Scientist: How does a helical binder grip a surface where a cluster of acidic side chains sits among exposed hydrophobic ones?

Colleague: That is the problem posed by this response regulator receiver protein from Hyphomicrobiales. Buried charges need partners, while nonpolar patches need cover. All structures and binding outcomes here are computed, not measured.

Scientist: The target sequence is MEVRARILIVEDEWLIAEDHAASLREAGYVVVGPVPSVKQALQAMENQEIDLALLDIQLWKEMSLPLAEHLKAKGVPFAFLSGYSDQKLPPDLSDREVIPKPVDAAFLAEAVARLCKHTG

The starting design, a 72-residue minibinder, is MSRAELERELRRLQRQHRRYYRAQRRVRAEERRNRRRASPEERAHWEFRLRKLEYLLETLEDAIREVEEELA

Here is the predicted structure of the unmutated complex.
Amino acid sequence: MEVRARILIVEDEWLIAEDHAASLREAGYVVVGPVPSVKQALQAMENQEIDLALLDIQLWKEMSLPLAEHLKAKGVPFAFLSGYSDQKLPPDLSDREVIPKPVDAAFLAEAVARLCKHTG
Amino acid sequence: MSRAELERELRRLQRQHRRYYRAQRRVRAEERRNRRRASPEERAHWEFRLRKLEYLLETLEDAIREVEEELA
Repeated sequence: MEVRARILIVEDEWLIAEDHAASLREAGYVVVGPVPSVKQALQAMENQEIDLALLDIQLWKEMSLPLAEHLKAKGVPFAFLSGYSDQKLPPDLSDREVIPKPVDAAFLAEAVARLCKHTG
Repeated sequence: MSRAELERELRRLQRQHRRYYRAQRRVRAEERRNRRRASPEERAHWEFRLRKLEYLLETLEDAIREVEEELA
């Protein structure tokens, strides 16, 4: 019996979120959410374990940076998705992968697979 | 890329473009239906959503054009 990695998607535009979720589900992952806000992401993490998160940097009226700090503190891997504006990350998050949108489904699945691995 | 790979990529980009174009149309329709009653915050939210979608559509259009040029 195979355990599927659980991927949290944080994206405030529903159709974009659904597009990413469909891509990951097709690749064999369990999608947590998608959720549109930092608050709902934190609630989802309280209700279930996640193996990796994909964070849109800019959400409606907030940035995902506080969530990224929370994930870092908990040791949960994550990558950012970047859209129409260049965003400077705080120094303590500047080593994280930033994936430009729009993202190819195969590229997204490969990035998730890479980030879910531990260096051995 | 082979020609077959480029044609597959073109179809993928076009499908993605159609999905995001439909999303943009839905947001614009919602905006039109509610314009007279919309608060400043609601107007700002539609603008934010439309800018996000516009960027994605323009990026896809550029990618489509590049693949079409390679196929020509």

The opening round makes the replacements F48H+L53F in the binder's second helix. F48 lies against target Q58, L59 and W60, and L53 against target I16. What happens?

Colleague: Predicted affinity increases, and this becomes the incumbent, the design that new replacements build on. H48 keeps target W60, meets Y84 and hydrogen-bonds to D12 and Y84, while F53 rests on target E13. A polar ring may suit this acidic edge, though the two changes cannot be separated.

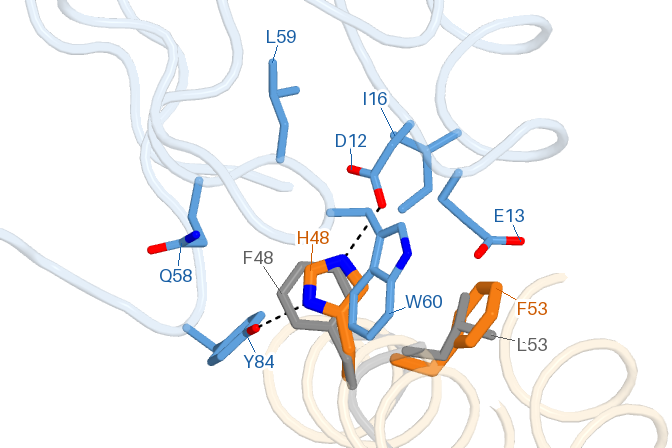
F48H+L53F with target D12, E13, I16, W60 and Y84, showing old side chains in gray, new ones in orange and the target in blue. In every panel, a dashed line is a polar contact in that particular model; a bond that most other predictions lack is treated as absent in the text.

Scientist: What about Y20F+R51F+K52S? In the first helix, Y20 covers target L15 and I16 and hydrogen-bonds to D19. R51 and K52 touch target Y84, and K52 forms salt bridges with target E11, D12 and D56.

Colleague: It is predicted to bind far more weakly, with no reliable placement on the target. Leaving three acids without their lysine is a plausible cause, but the Y20 hydroxyl and R51 go too.

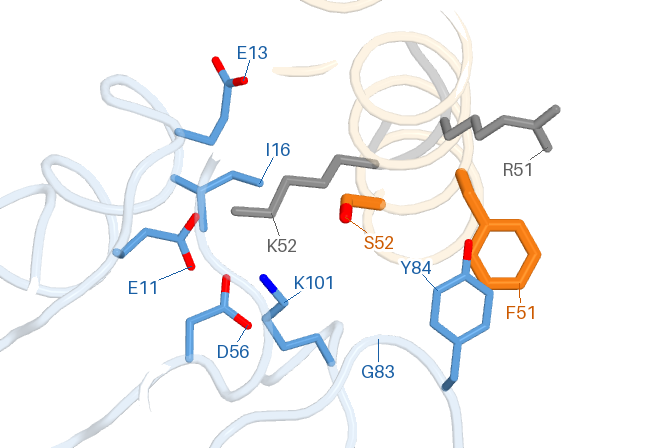
K52S and R51F near target E11, D56 and Y84.

Scientist: And A44E, where the alanine touches target W60?

Colleague: It is predicted to be harmless, with no gain, so the alanine stays. Glutamate keeps the contact, suggesting some room beside that ring.

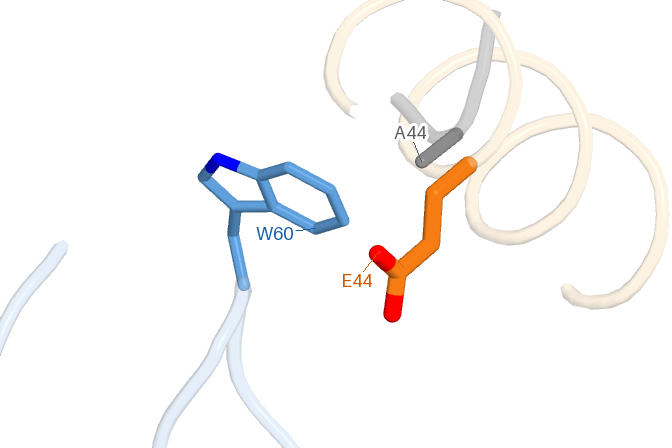
A44E beside target W60.

Scientist: Next is K52Y+Y55I+L56Y. K52 pairs with the acidic cluster, Y55 lies on target G83 and Y84, and L56 on target I16, K101 and P102.

Colleague: That is a far poorer predicted binder, and no dependable complex emerges. Losing the lysine is again a suspect, though new bulk at 56 could also interfere.

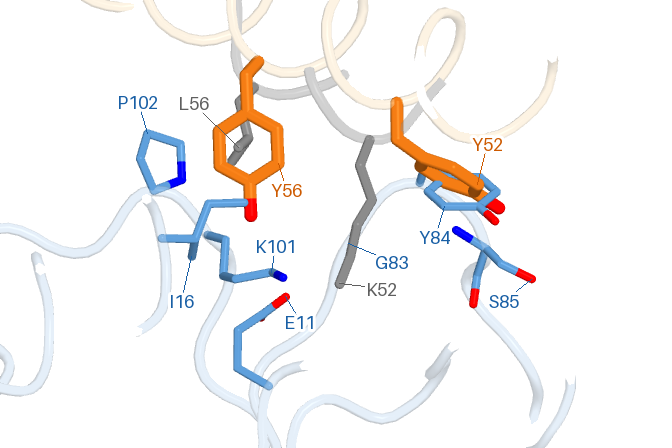
L56Y and K52Y laid onto the earlier design's pose, near target E11, I16, Y84, K101 and P102.

Scientist: R49 has a salt bridge to target E13. What does R49M do?

Colleague: Predicted affinity decreases sharply. Methionine touches target D12 and E13 but cannot offset their charge. As a lone replacement, it is good evidence that this position needs a cation.

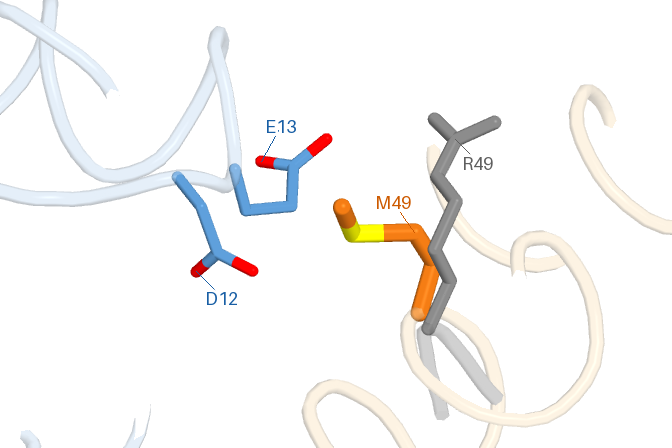
R49M with target D12 and E13.

Scientist: How about Q16L+H45M+Y55V? Binder Q16 has no lasting contact, H45 touches target W60, and Y55 covers target G83 and Y84.

Colleague: It is expected to be a weaker binder. L16 reaches target P102, and M45 and V55 keep the old partners, but Y20 loses target L15 and I16. That loosening might explain it, without singling out a replacement.

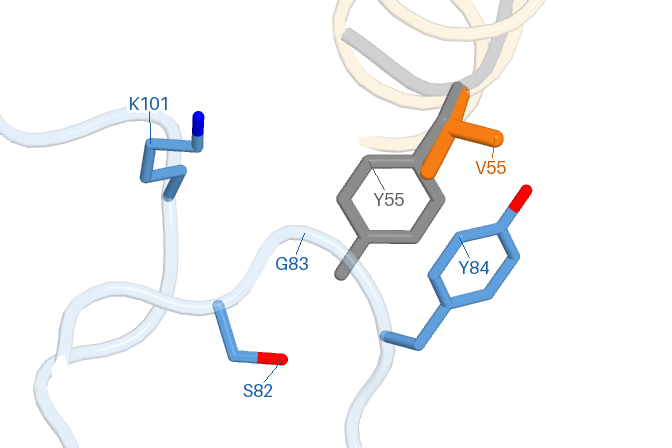
Y55V with target S82, G83, Y84 and K101.

Scientist: Then R12L, where the arginine pairs with target D104?

Colleague: Predicted affinity is about unchanged, and the incumbent stands. Leucine finds no regular partner, so this salt bridge appears dispensable, perhaps because water competes for it.

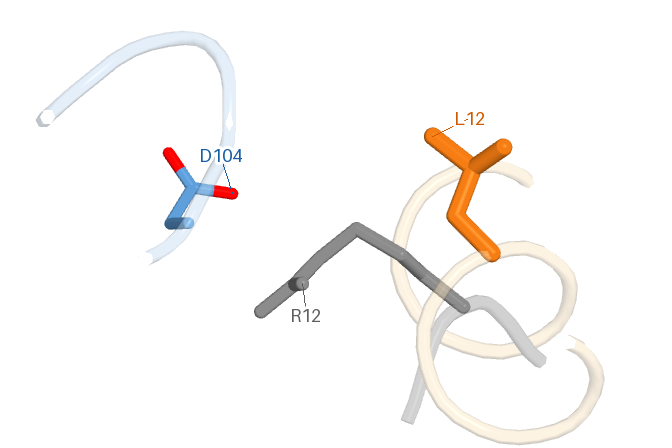
R12L near target D104.

Scientist: And F53P, at the phenylalanine resting on target E13?

Colleague: It is predicted to be severely harmful, leaving the binding mode uncertain. Proline lacks a backbone amide hydrogen and probably disrupts the helix that carries R49 and K52.

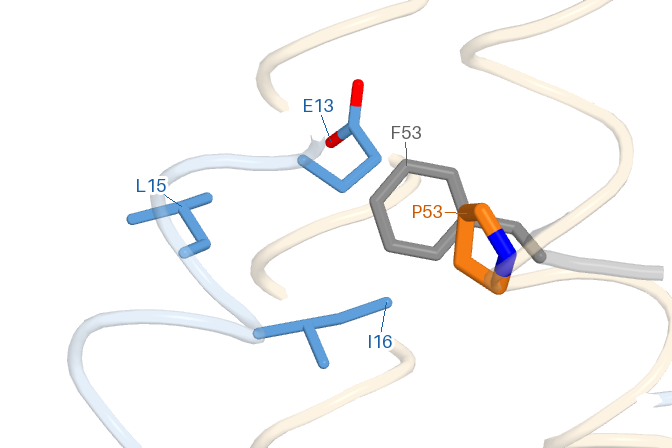
F53P near target E13, L15 and I16.

Scientist: This round is Q16V+R49A+L60I. Q16 still lacks a stable partner, R49 pairs with target E13, and L60 touches target P102.

Colleague: The variant is predicted to bind much more weakly. V16 engages nothing consistently, I60 keeps target P102, and A49 only grazes target E13. Given R49M, the missing arginine is the likeliest cause.

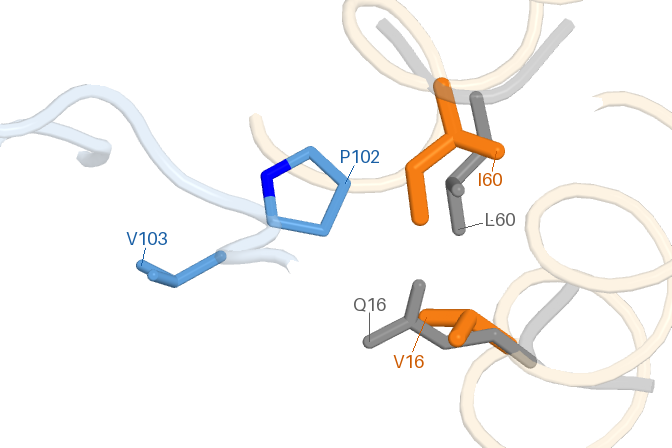
L60I and Q16V near target P102 and V103.

Scientist: What of L56E? The leucine sits against target I16, K101 and P102.

Colleague: It is predicted to be helpful and joins the incumbent. Glutamate keeps target I16 and forms a salt bridge with target K101, which no longer crowds the like-charged binder K52. Y55 also gains target K101 and a hydrogen bond to S82. Better charge balance probably explains the benefit.

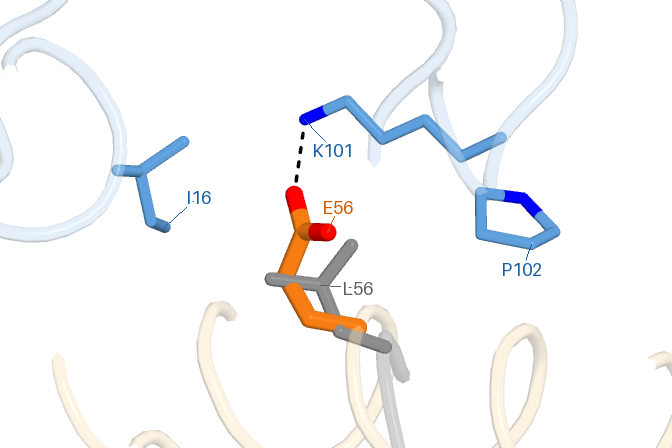
L56E with target I16, K101 and P102.

Scientist: And V27I+T59G? V27 has no persistent target contact, while T59 touches target K101 and P102.

Colleague: Predicted affinity holds roughly level, so neither is kept. I27 stays out of contact and G59 just brushes target P102, suggesting the threonine contributes little.

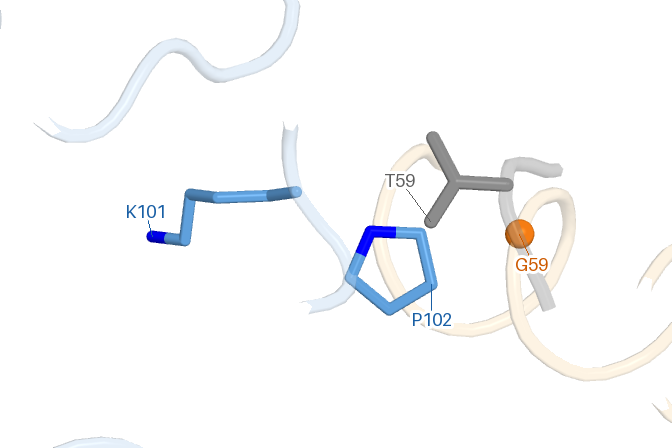
T59G near target K101 and P102.

Scientist: Consider E56Q+T59Y. E56 touches target I16 and pairs with K101, and T59 lies on target K101 and P102.

Colleague: That is a poorer predicted binder. Q56 touches target I16 and P102, and Y59 reaches target P102 and D104. The salt bridge is gone and binder K52 is again near target K101, which supports a role for the negative charge, though the tyrosine may contribute.

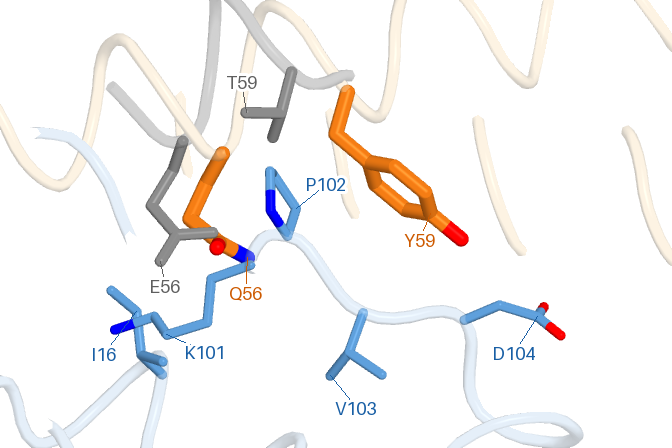
E56Q+T59Y with target I16, K101, P102 and D104.

Scientist: What about E9R+H45Y? E9 sits near the like-charged target D104, and H45 against target W60.

Colleague: The pair is predicted to be harmless but no help, and is set aside. R9 forms a salt bridge with target D104, and Y45 keeps target W60. As with R12L, pairing with that aspartate seems to matter little.

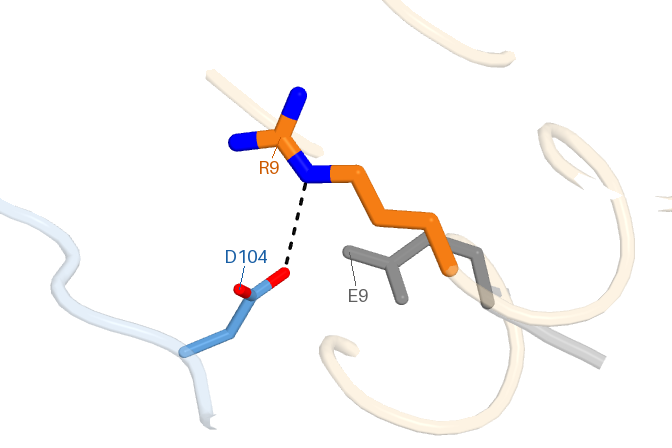
E9R beside target D104.

Scientist: And L13V+R19K? L13 skims target P102, and binder R19 pairs with target D19.

Colleague: Predicted affinity hardly moves, so the incumbent remains. V13 has no firm contact, while K19 preserves the salt bridge and touches target L15. Either cation apparently serves.

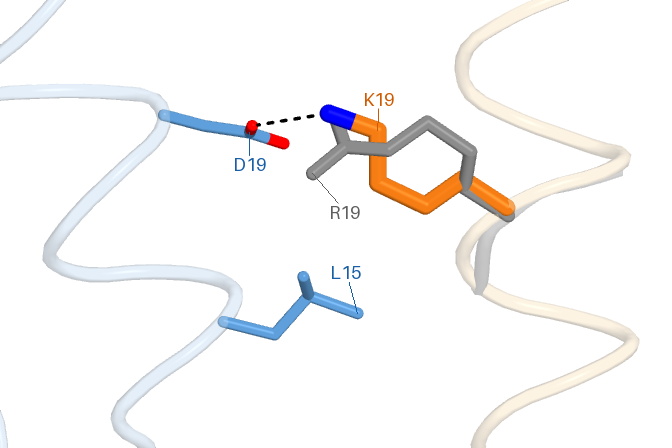
R19K with target L15 and D19.

Scientist: Now E9Y+E31Q+Y55H. E9 is near target D104, and E31 has no regular partner. Y55 hydrogen-bonds to target S82 and lies along G83, Y84 and K101.

Colleague: This is predicted to bind more tightly, and all three enter the incumbent. Y9 covers target D104 and F107, while Q31 remains unengaged. H55 keeps target G83 and Y84 and hydrogen-bonds to the G83 backbone, and binder Q16 bonds to the target V103 backbone. Aromatic cover and backbone bonds could both help, but no replacement is isolated.

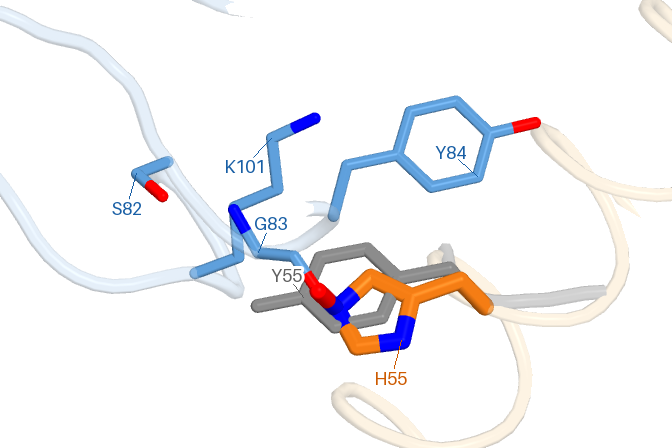
Y55H with target S82, G83, Y84 and K101.

Scientist: How does Y9M+H48E fare? Y9 covers target D104 and F107, and H48 touches target W60 and hydrogen-bonds to D12.

Colleague: It is expected to be a far weaker binder. M9 holds no lasting contact, and E48 keeps only target W60. An acid beside the target's acidic cluster is probably repelled, and losing the tyrosine may add to the cost.

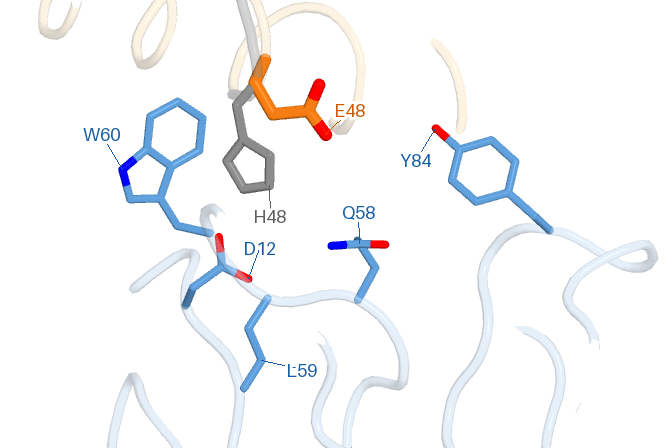
H48E near target D12, Q58, L59, W60 and Y84.

Scientist: And A44I+H45A, where both original residues touch target W60?

Colleague: Predicted affinity decreases. Both new side chains still meet that tryptophan, so the contacts offer no clear explanation.

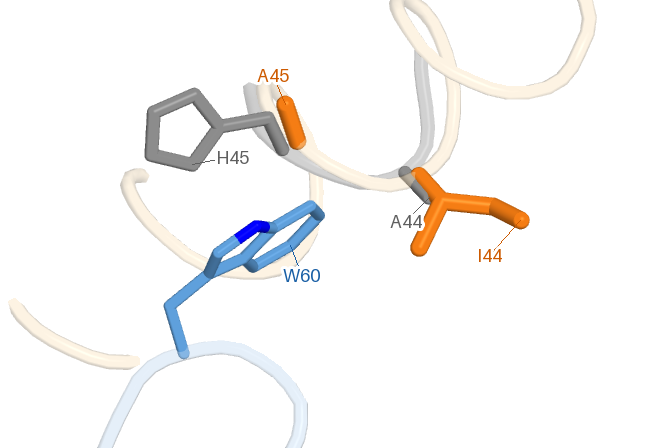
H45A and A44I beside target W60.

Scientist: What about Q14R+T59G+A63M? Q14 has no stable partner, T59 touches target K101 and P102, and A63 touches target P102.

Colleague: It is an about equal predicted binder and is not adopted. R14 stays unengaged, G59 grazes target P102, and M63 reaches target D104. Binder H55 gains a bond to the target K101 backbone while Y9 loses target F107, so gains and losses may cancel.

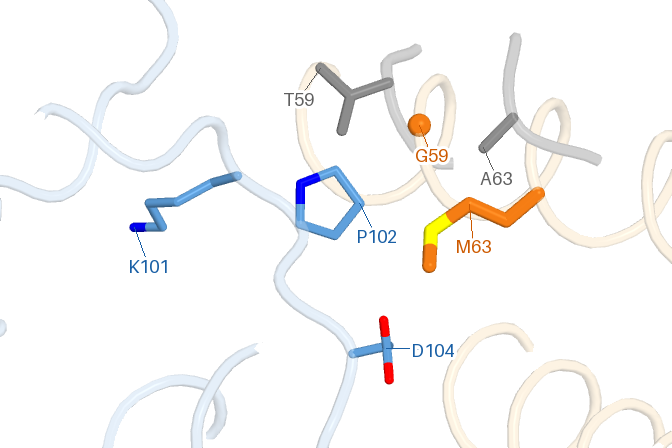
T59G and A63M with target K101, P102 and D104.

Scientist: Which design comes out best overall?

Colleague: The one carrying E9Y+E31Q+F48H+L53F+Y55H+L56E. It is expected to be a far stronger binder than the start, with a confidently modelled interface. Its sequence is MSRAELERYLRRLQRQHRRYYRAQRRVRAEQRRNRRRASPEERAHWEHRLRKFEHELETLEDAIREVEEELA

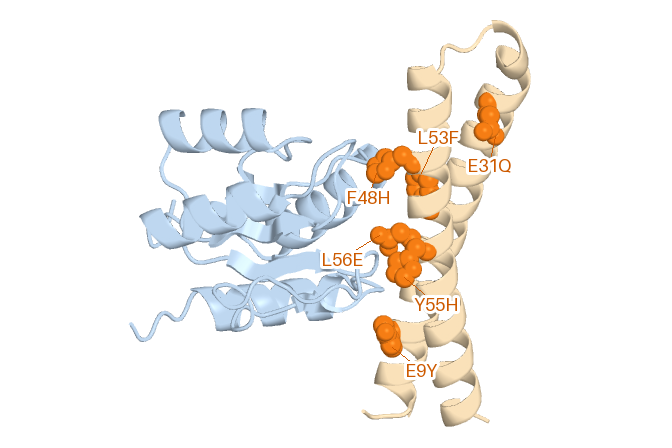
The whole final complex, with the target pale blue, the binder pale orange and side chains that differ from the start as orange spheres.

Scientist: So what does this target want from a binder?

Colleague: The predictions favor matched charges along an unbroken second helix: arginine at 49 for target E13, lysine at 52 for target E11, D12 and D56, and glutamate at 56 for target K101. Single replacements support 49 and 56, whereas the case for 52 rests on combined ones.

Around that core, with less certain individual credit, they favor histidine at 48 for target D12 and W60, histidine at 55 for target G83 and Y84, aromatics at 20 and 53 over target L15 and I16, and tyrosine at 9 over target F107. Binder positions 12 and 59 look forgiving, and 19 takes either arginine or lysine. The predictions argue against neutralizing 49, 52 or 56, placing an acid at 48, or interrupting the helix with proline.